# An antibody Fv against a Cryptosporidium deacetylase

A surface of helices and loops that mixes hydrophobic side chains with serines and charged groups poses a chemical problem: a binder has to cover the greasy parts while compensating polar groups for the water they lose. Here that surface belongs to N-acetylglucosaminylphosphatidylinositol deacetylase from Cryptosporidium. All structures and outcomes below are computed predictions, and none has been verified by measurement.

Target sequence: MRLLDQYTSFCLIIAHPDDETLFFGPLINHFSNQSNISLYLLCLSNGNYYNKGYIRENELLNACRIIGIQQANIYILNNENLQDNPYIYWPSDVIIKEVYSFINKHHIECIITFDCYGISYHLNHISIYNAIKIIKEDKSLLESSNLKIILTLNTCNVFIKYLGIYSLFWLLIKRR

Starting Fv: VH: QVQLQESGAEVMKPGASVKISCKATGYTVADYFMEWMKQRPGGGLEYIGEIYQKYGSIYYNEKFKGKATFTADTSSNTAYMQLSSLTSEDSAVYYCARKLKPRFYWGQGTTLTVSS VL: DIELTQSPATLSVTPGDSVSLSCRASQSVRDNLHWYQQKSHEPPRLLIKYASTLQSGIPSRFSGSGSGTDFTLSINSVETEDFGMYFCGQTFSQTFTFGGGTKLEIK

Structure prediction before any mutation:
């Protein structure tokens, strides 16, 4: 991917443990083969809807180790306002505060996450997209960060047969 | 045209508190980060922290936690920094600035003198 | 916090001289090092952003170089309006930090 060759810091934002392998596995494998890339995973909940969040946290850490994300780069939140619940939208301002703090702390240049359909219309996934769209449109947040590119997964098409991994994504923003 | 007008110079006793105002014209104060900086005579700048009222986001440099408190009043388009428990170490010029990193739109500075 | 060390503390020159100011960071800031000028009783003014990019409206006699931990501001043929304080500042970390300054004064 020529567009991303100039960037070295990437953050994959997911809602729950196992989202990374179900939807972003090919992307993670691609970046894990590049020694000049720092790939971070920010998981906004521990997936505790069925009261199994501690198990799912450990499963995420093990899955990421296998597919090549360093444990030091994996962050799993347990925010009371971002609890795993397929029947609610997460508050955008809470997501924005967590994401903005993270991208500044780790000098993130590229965010990768869900599109407006949230894969299966999952409300937590759609909530992440809604918050990222607000960040995209907020000039002050963008200018106060190192963020250059936002990519979203194309929910409608996951074929990589003809165009490679990057055909799976929509470009929301590119900054100089 | 963006302008930031700070409150005037202050002379305070040790142990007191002071509130420095920063009135914005040319933009809405709630929609941008407001930075606060300290500069002692002959010294460099020290970053105190920032506030983004739109999302209730406030960050303090650890050195200034408990010393500085940021607020903003959207109706008067004014940001404030309160410094508590003043000591002679707090004597400095204090700047507010709108962040357009790495450029800043600075206020004129507020000189604070704490005399024992 | 990332410490920035500027040298020299004072630089005495005659108008027309060319000078270089140094800034060293305690850890890498990549290219997130900026140069500011401050005249008496004024807030700082941005000169050079991201190590080497000249800010709009700043004379071309100013230039910057370096990356990582070692940075240089150069002034080619100092003019009388250039005397004052010069600071480096980093915006790599969430807590911004600034150097102690270099005073450029007339000899």
């Amino acid at each position: 991917m020529r567009l991303l060759d100039q960037y070295t810091s990437f953050c994959l934002i997911i809602a729950h443990p196992d989202d990374e392998t179900l939807f972003f596995g090919p992307l993670i494998n691609h970046f894990s083969n590049q020694s000049n890339i720092s790939l971070y995973l920010l998981c906004l909940s521990n997936g505790n809807y069925y009261n199994k969040g501690y198990i799912r946290e450990n499963e995420l850490l093990n899955a990421c180790r296998i597919i090549g994300i360093q444990q030091a780069n994996i962050y799993i939140l347990n925010n009371e306002n971002l609890q795993d619940n397929p029947y609610i939208y997460w508050p955008s301002d809470v997501i924005i505060k967590e994401v903005y703090s993270f991208i500044n702390k780790h000098h993130i240049e590229c965010i990768i996450t869900f599109d407006c359909y949230g894969i299966s219309y999952h409300l937590n996934h759609i909530s992440i997209y809604n918050a990222i769209k607000i960040i995209k449109e907020d000039k002050s947040l963008l200018e106060s960060s190192n963020l250059k590119i936002i990519l979203t997964l194309n929910t409608c098409n996951v074929f990589i047969k003809y165009l490679g991994i990057y055909s799976l994504f929509w470009l929301l923003i590119k900054r100089r | 045209q963006v302008q930031l007008q700070e409150s005037g110079a202050e002379v305070m006793k040790p142990g007191a508190s002071v509130k420095i105002s920063c009135k914005a014209t040319g933009y809405t104060v709630a929609d941008y980060f407001m930075e606060w900086m300290k500069q002692r005579p002959g010294g460099g700048l020290e970053y105190i922290g920032e506030i983004y009222q739109k999302y209730g986001s406030i960050y303090y440099n650890e050195k200034f936690k408990g010393k500085a408190t940021f607020t903003a009043d959207t109706s008067s388009n004014t940001a404030y920094m309160q410094l508590s428990s003043l000591t002679s170490e707090d004597s400095a010029v204090y700047y507010c600035a709108r962040k357009l990193k790495p450029r800043f739109y600075w206020g004129q500075g507020t000189t604070l003198t704490v005399s024992s | 916090d990332i410490e920035l060390t500027q040298s020299p503390a004072t630089l005495s020159v005659t108008p027309g001289d060319s000078v270089s100011l140094s800034c060293r960071a305690s850890q890498s800031v990549r290219d997130n090092l900026h140069w500011y000028q401050q005249k008496s009783h004024e807030p700082p003014r941005l000169l050079i952003k991201y190590a080497s990019t000249l800010q709009s409206g700043i004379p071309s006699r100013f230039s910057g170089s370096g990356s990582g931990t070692d940075f240089t501001l150069s002034i080619n043929s100092v003019e009388t309006e250039d005397f004052g304080m010069y600071f480096c500042g980093q915006t790599f970390s969430q807590t911004f930090t600034f150097g102690g300054g270099t005073k450029l004064e007339i000899k």

Binder residues carry H: for the heavy chain or L: for the light chain, and unprefixed residues belong to the target. Numbering is sequential along each chain. Each variant is made from the template, the best design so far, and compared with it.

## Around Ser140, Asp138 and His107

Arginine in place of H:Tyr32, in CDR-H1, is predicted to favor binding. The tyrosine rests against Ser140, whereas arginine hydrogen-bonds to it. Elsewhere, H:Lys101 gains a hydrogen bond to the Ser144 backbone, while H:Phe33 loses its backbone bond to Ser140 and H:Lys54 its salt bridge with Asp138. The benefit may lie in this wider rearrangement. The variant becomes the template.

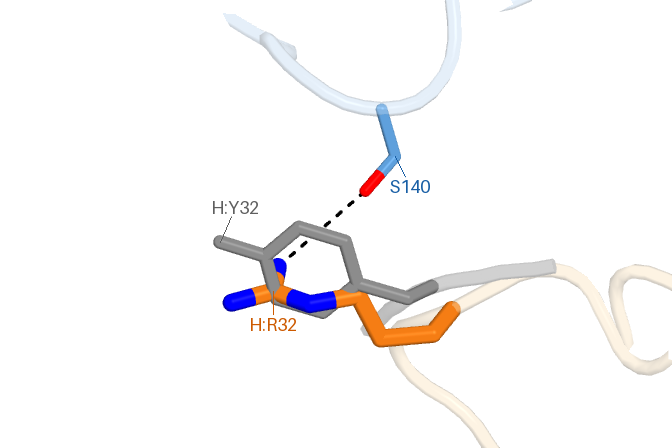
Arginine (new, orange) in place of H:Tyr32 (old, gray), beside Ser140 (target, blue). Here and below, any dashes link polar atoms that lie close in one sampled model; the text goes by what most predictions agree on, which may be fewer bonds.

The variant with aspartate in place of H:Gly56 and alanine in place of L:Phe92 is expected to bind far less avidly than the template, and is dropped. The CDR-H2 glycine hydrogen-bonds through its backbone to Lys97. The CDR-L3 phenylalanine lies against His107 and makes backbone bonds to His107 and Asn146. The variant cannot be placed reliably on the target, so lost glycine flexibility and lost aromatic surface both remain possible causes.

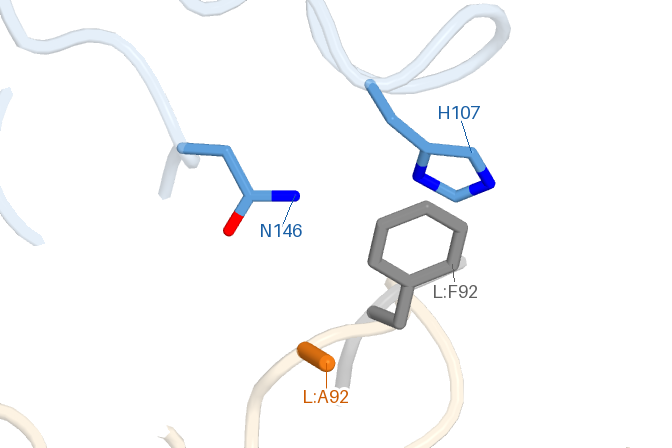
Alanine in place of L:Phe92, with His107 and Asn146.

Given leucine in place of H:Tyr55, in CDR-H2, the binder is predicted to bind worse. Tyrosine touches Asp93, Ile96, Ile134 and Leu141 and hydrogen-bonds to Asp138. A short, branched side chain may fit this patch poorly, though there is no dependable model of the leucine complex. Tyrosine stays.

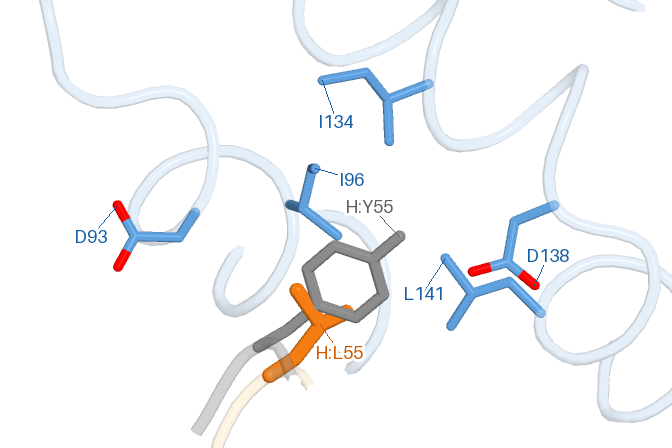
Leucine in place of H:Tyr55, with Asp93, Ile96, Ile134, Asp138 and Leu141.

Lysine in place of H:Tyr52, in the same loop, is predicted to disfavor binding strongly. Tyrosine hydrogen-bonds to Asp138 and lies across it, Ser140 and Leu141. Lysine could in principle pair with the aspartate, but its placement is uncertain, and charge seems a poor replacement for a ring bearing a hydroxyl. The template stands.

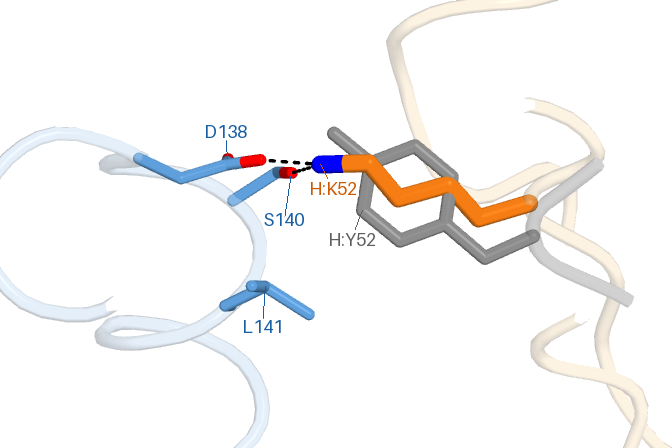
Lysine in place of H:Tyr52, with Asp138, Ser140 and Leu141.

## The light-chain loops and CDR-H3

The variant with serine in place of L:Asn32, in CDR-L1, is expected to bind about as the template does. Asparagine only grazes Asn146 and serine makes no lasting contact, so little appears to be at stake. The substitution is not kept.

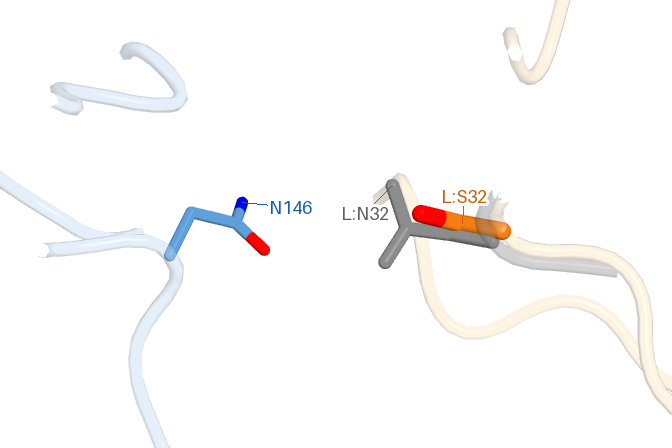
Serine in place of L:Asn32, with Asn146.

If the binder is given asparagine in place of H:Leu100 and tryptophan in place of L:Phe92, it is predicted to bind better. In CDR-H3, asparagine brushes Glu143 just as leucine does. Tryptophan keeps the His107 contacts and trades a backbone bond to Asn146 for packing against it. The broader ring is a plausible contributor, but the two effects cannot be separated. Both substitutions enter the template.

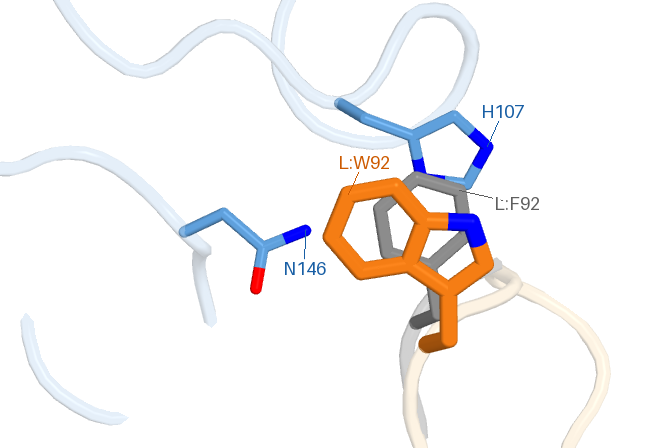
Tryptophan in place of L:Phe92, with His107 and Asn146.

Asparagine in place of L:Arg30, together with phenylalanine in place of L:Trp92, is expected to disfavor binding. The CDR-L1 arginine hydrogen-bonds to Thr8 and forms a salt bridge with Glu109, while the shorter, neutral asparagine holds neither. Phenylalanine retains His107 but gives up Asn146. Either loss could matter, and the pair is discarded.

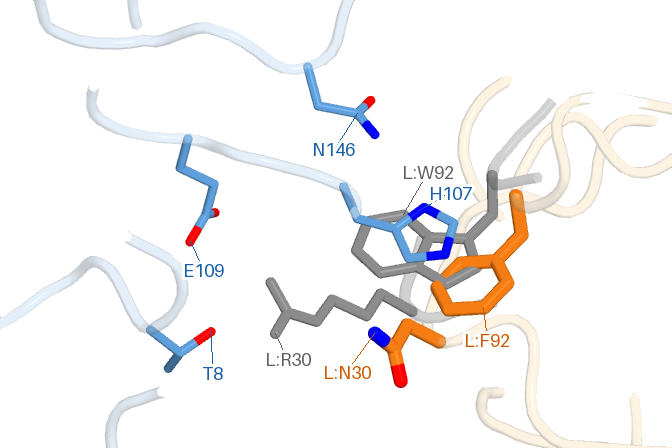
Asparagine in place of L:Arg30 and phenylalanine in place of L:Trp92, with Thr8, His107, Glu109 and Asn146.

The variant with tyrosine in place of H:Asn100 is predicted to bind less avidly than the template. Tyrosine presses against Glu143, which asparagine only skims. Covering a carboxylate may cost it hydration, although the contacts alone do not explain the decline. Asparagine stays.

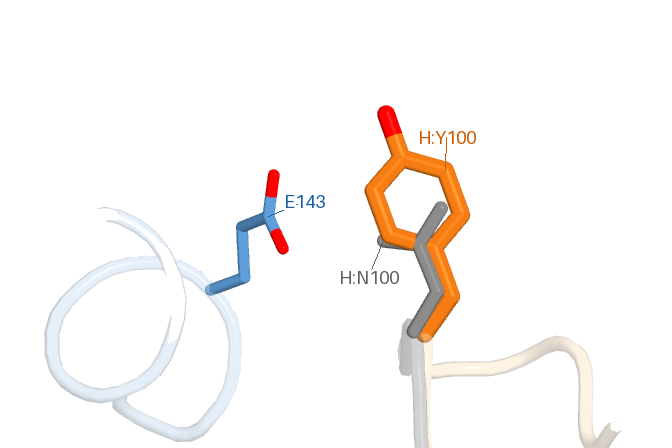
Tyrosine in place of H:Asn100, with Glu143.

## The heavy-chain face

Given tyrosine in place of H:Arg32, the binder is expected to bind better, and this reversion becomes the template. Both residues now meet Ser140 only lightly. H:Asp31 gains a backbone bond to Ser140 and H:Lys54 regains its Asp138 salt bridge, while H:Lys101 loses its bond to Ser144. Since the opposite exchange is favored in the starting design, the preference probably depends on the intervening substitutions.

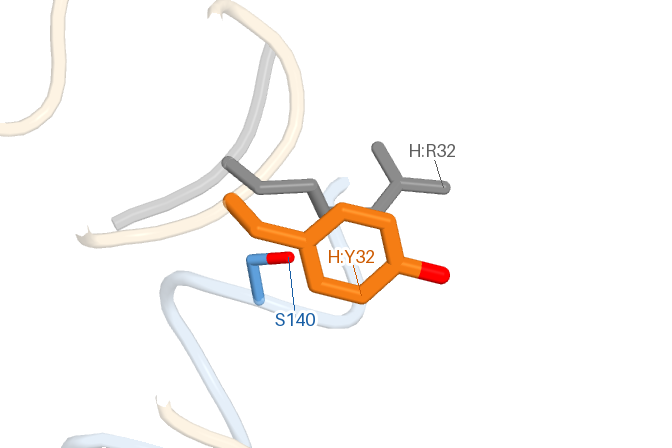
Tyrosine in place of H:Arg32, with Ser140.

Methionine in place of H:Tyr55 has a roughly neutral predicted influence on binding and is not adopted. Of tyrosine's contacts, only that with Leu141 survives, so the others seem dispensable here. Flexible, unbranched methionine may settle where leucine cannot, though the two are tested on different templates.

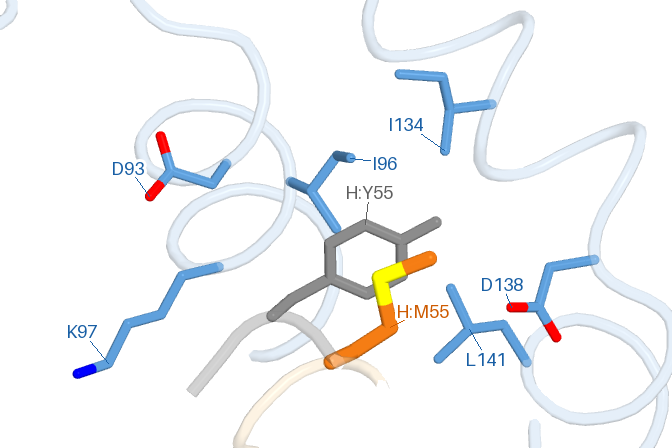
Methionine in place of H:Tyr55, with Asp93, Ile96, Lys97, Ile134, Asp138 and Leu141.

The variant with glycine in place of H:Asn100 is predicted to bind far less avidly, and is dropped. The faint Glu143 contact persists, but its surroundings shift. Ser140 lies against H:Tyr32 instead of H:Phe33 and H:Tyr52, and bonds to the backbone of H:Phe33 instead of H:Asp31. H:Lys101 also meets Ser145. Glycine may loosen CDR-H3 and so disturb the neighboring loops.

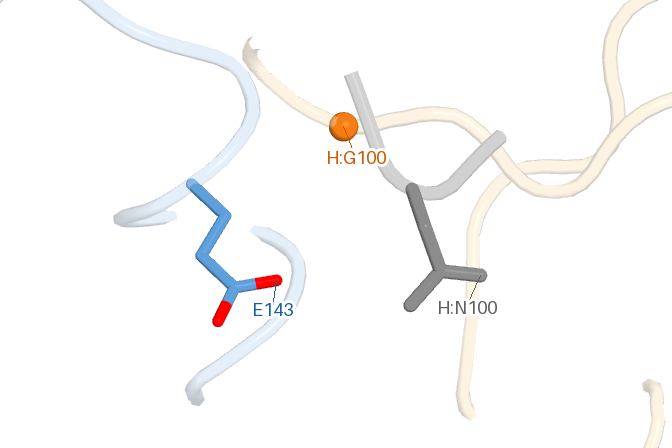
Glycine in place of H:Asn100, with Glu143.

With asparagine in place of H:Thr28, in CDR-H1, the binder is expected to bind much as before. Neither residue engages the target consistently, which probably explains the indifference. Threonine stays.

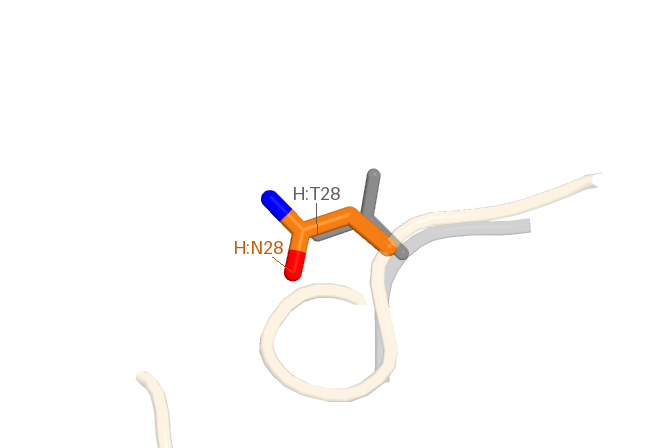
Asparagine in place of H:Thr28, with no target residue near enough to draw.

## The His107 loop and the stretch from Ser140 to Asn146

Tyrosine in place of L:Ser93, in CDR-L3, is predicted to favor binding. It settles against His107, which serine hardly reaches, and aromatic contact with the histidine plausibly helps. H:Lys101 and L:Arg30 gain hydrogen bonds to the backbones of Ser145 and Gln6, respectively, and L:Trp92 now touches Glu109. In exchange, H:Tyr55 loses its Ile134 contact and Asp138 bond, and L:Trp92 its backbone bond to His107. The variant becomes the template.

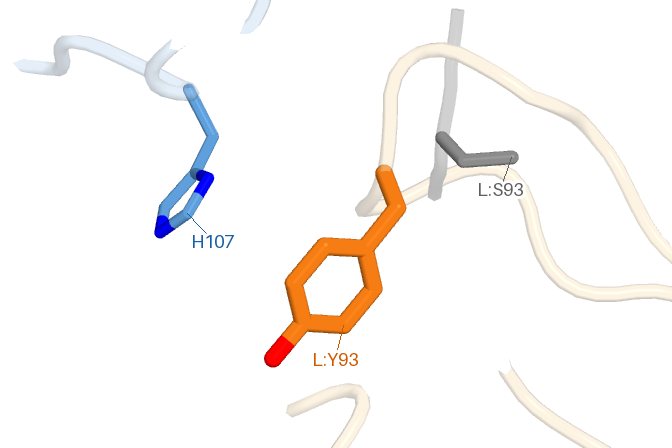
Tyrosine in place of L:Ser93, with His107.

The variant with phenylalanine in place of H:Tyr32 is expected to bind about as the template does. Either ring just grazes Ser140, suggesting that the hydroxyl adds little. Tyrosine is retained.

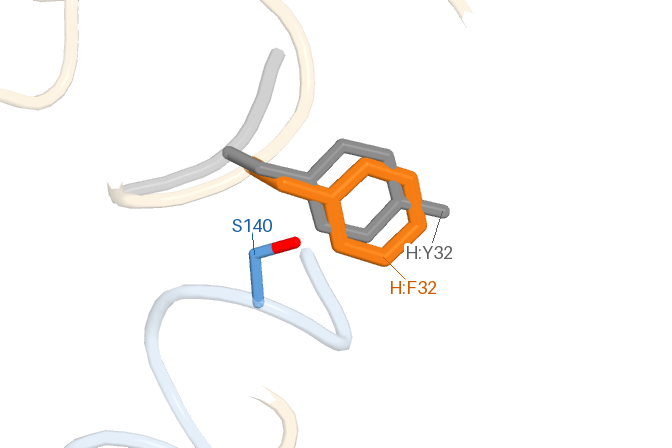
Phenylalanine in place of H:Tyr32, with Ser140.

Given serine in place of H:Lys99, in CDR-H3, the binder is predicted to bind worse. Lysine lies along Ser144, whereas serine only brushes it and Glu143. The bonds from H:Lys101 to Ser145 and from L:Arg30 to Gln6 disappear, and a new one from L:Asn32 to Asn146 apparently does not compensate. Lysine, whose length may help seat the loop, stays.

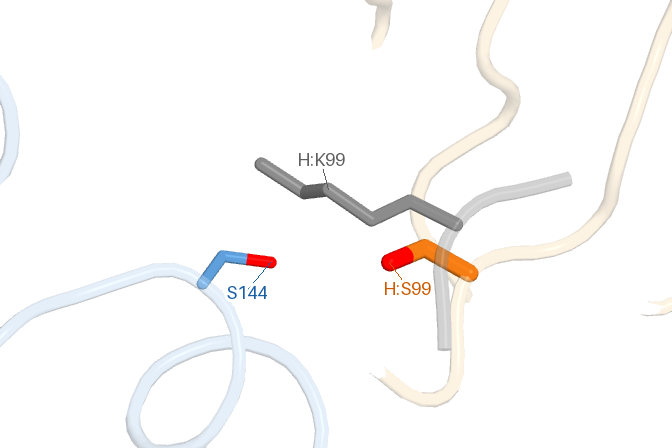
Serine in place of H:Lys99, with Ser144.

Tyrosine in place of L:Arg30 is expected to disfavor binding and is not kept. The ring leans on Thr8, but the hydrogen bonds to Gln6 and Thr8 and the Glu109 salt bridge are gone, as is the contact of H:Lys101 with Ser144. This single substitution suggests that the site prefers arginine's charge and hydrogen-bond donors to bulk alone.

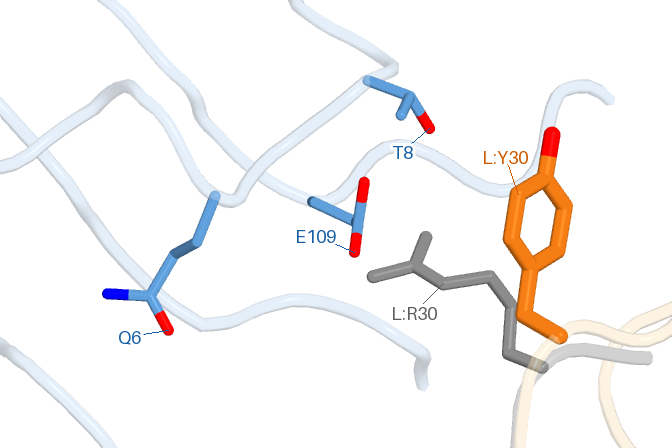
Tyrosine in place of L:Arg30, with Gln6, Thr8 and Glu109.

The variant with asparagine in place of L:Arg30 and tyrosine in place of L:Trp92 is predicted to bind far less avidly. Asparagine forfeits the arginine's whole polar network. Tyrosine keeps the Asn146 contacts and adds a backbone bond to His107, but no longer rests against His107 or Glu109. Both positions thus release Glu109, which may compound the damage. The template stands.

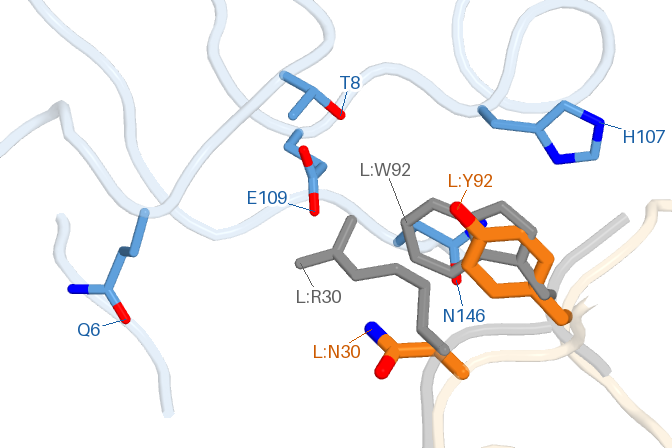
Asparagine in place of L:Arg30 and tyrosine in place of L:Trp92, with Gln6, Thr8, His107, Glu109 and Asn146.

## The whole interface

The best design differs from the start by H:Asn100, L:Trp92 and L:Tyr93. It is predicted to bind far better, and its interface is modelled with confidence.

Final Fv: VH: QVQLQESGAEVMKPGASVKISCKATGYTVADYFMEWMKQRPGGGLEYIGEIYQKYGSIYYNEKFKGKATFTADTSSNTAYMQLSSLTSEDSAVYYCARKNKPRFYWGQGTTLTVSS VL: DIELTQSPATLSVTPGDSVSLSCRASQSVRDNLHWYQQKSHEPPRLLIKYASTLQSGIPSRFSGSGSGTDFTLSINSVETEDFGMYFCGQTWYQTFTFGGGTKLEIK

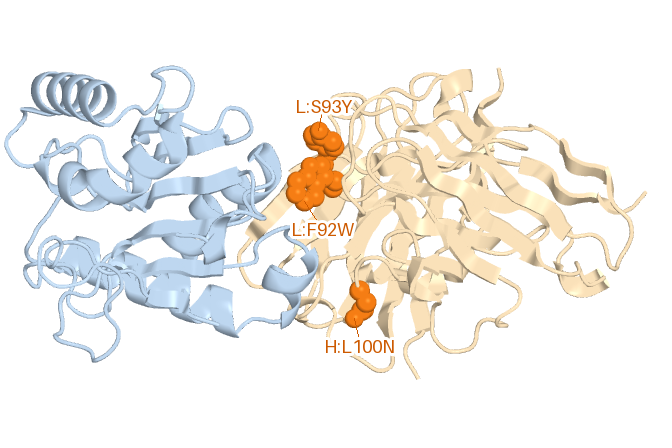
The final complex, with the target pale blue, the binder pale orange and the side chains that differ from the start as orange spheres.

On the light chain, the predictions favor a long cationic donor, L:Arg30, facing Gln6, Thr8 and Glu109, and large aromatics, L:Trp92 and L:Tyr93, around His107. On the heavy chain, they favor the ring and hydroxyl of H:Tyr52 at Asp138 and Leu141, tyrosine or methionine at H:55, the long H:Lys99 against Ser144, and a medium-sized residue such as asparagine at H:100. H:Phe33, H:Lys54 and H:Lys101 also contact the target, but remain untested.

The predictions argue against replacing L:Arg30 with a neutral residue, and against lysine at H:52, leucine at H:55, serine at H:99, and glycine or tyrosine at H:100. Conservative changes at H:28, H:32 and L:32 appear tolerated, although H:100 shows that a residue with little direct contact can still matter greatly.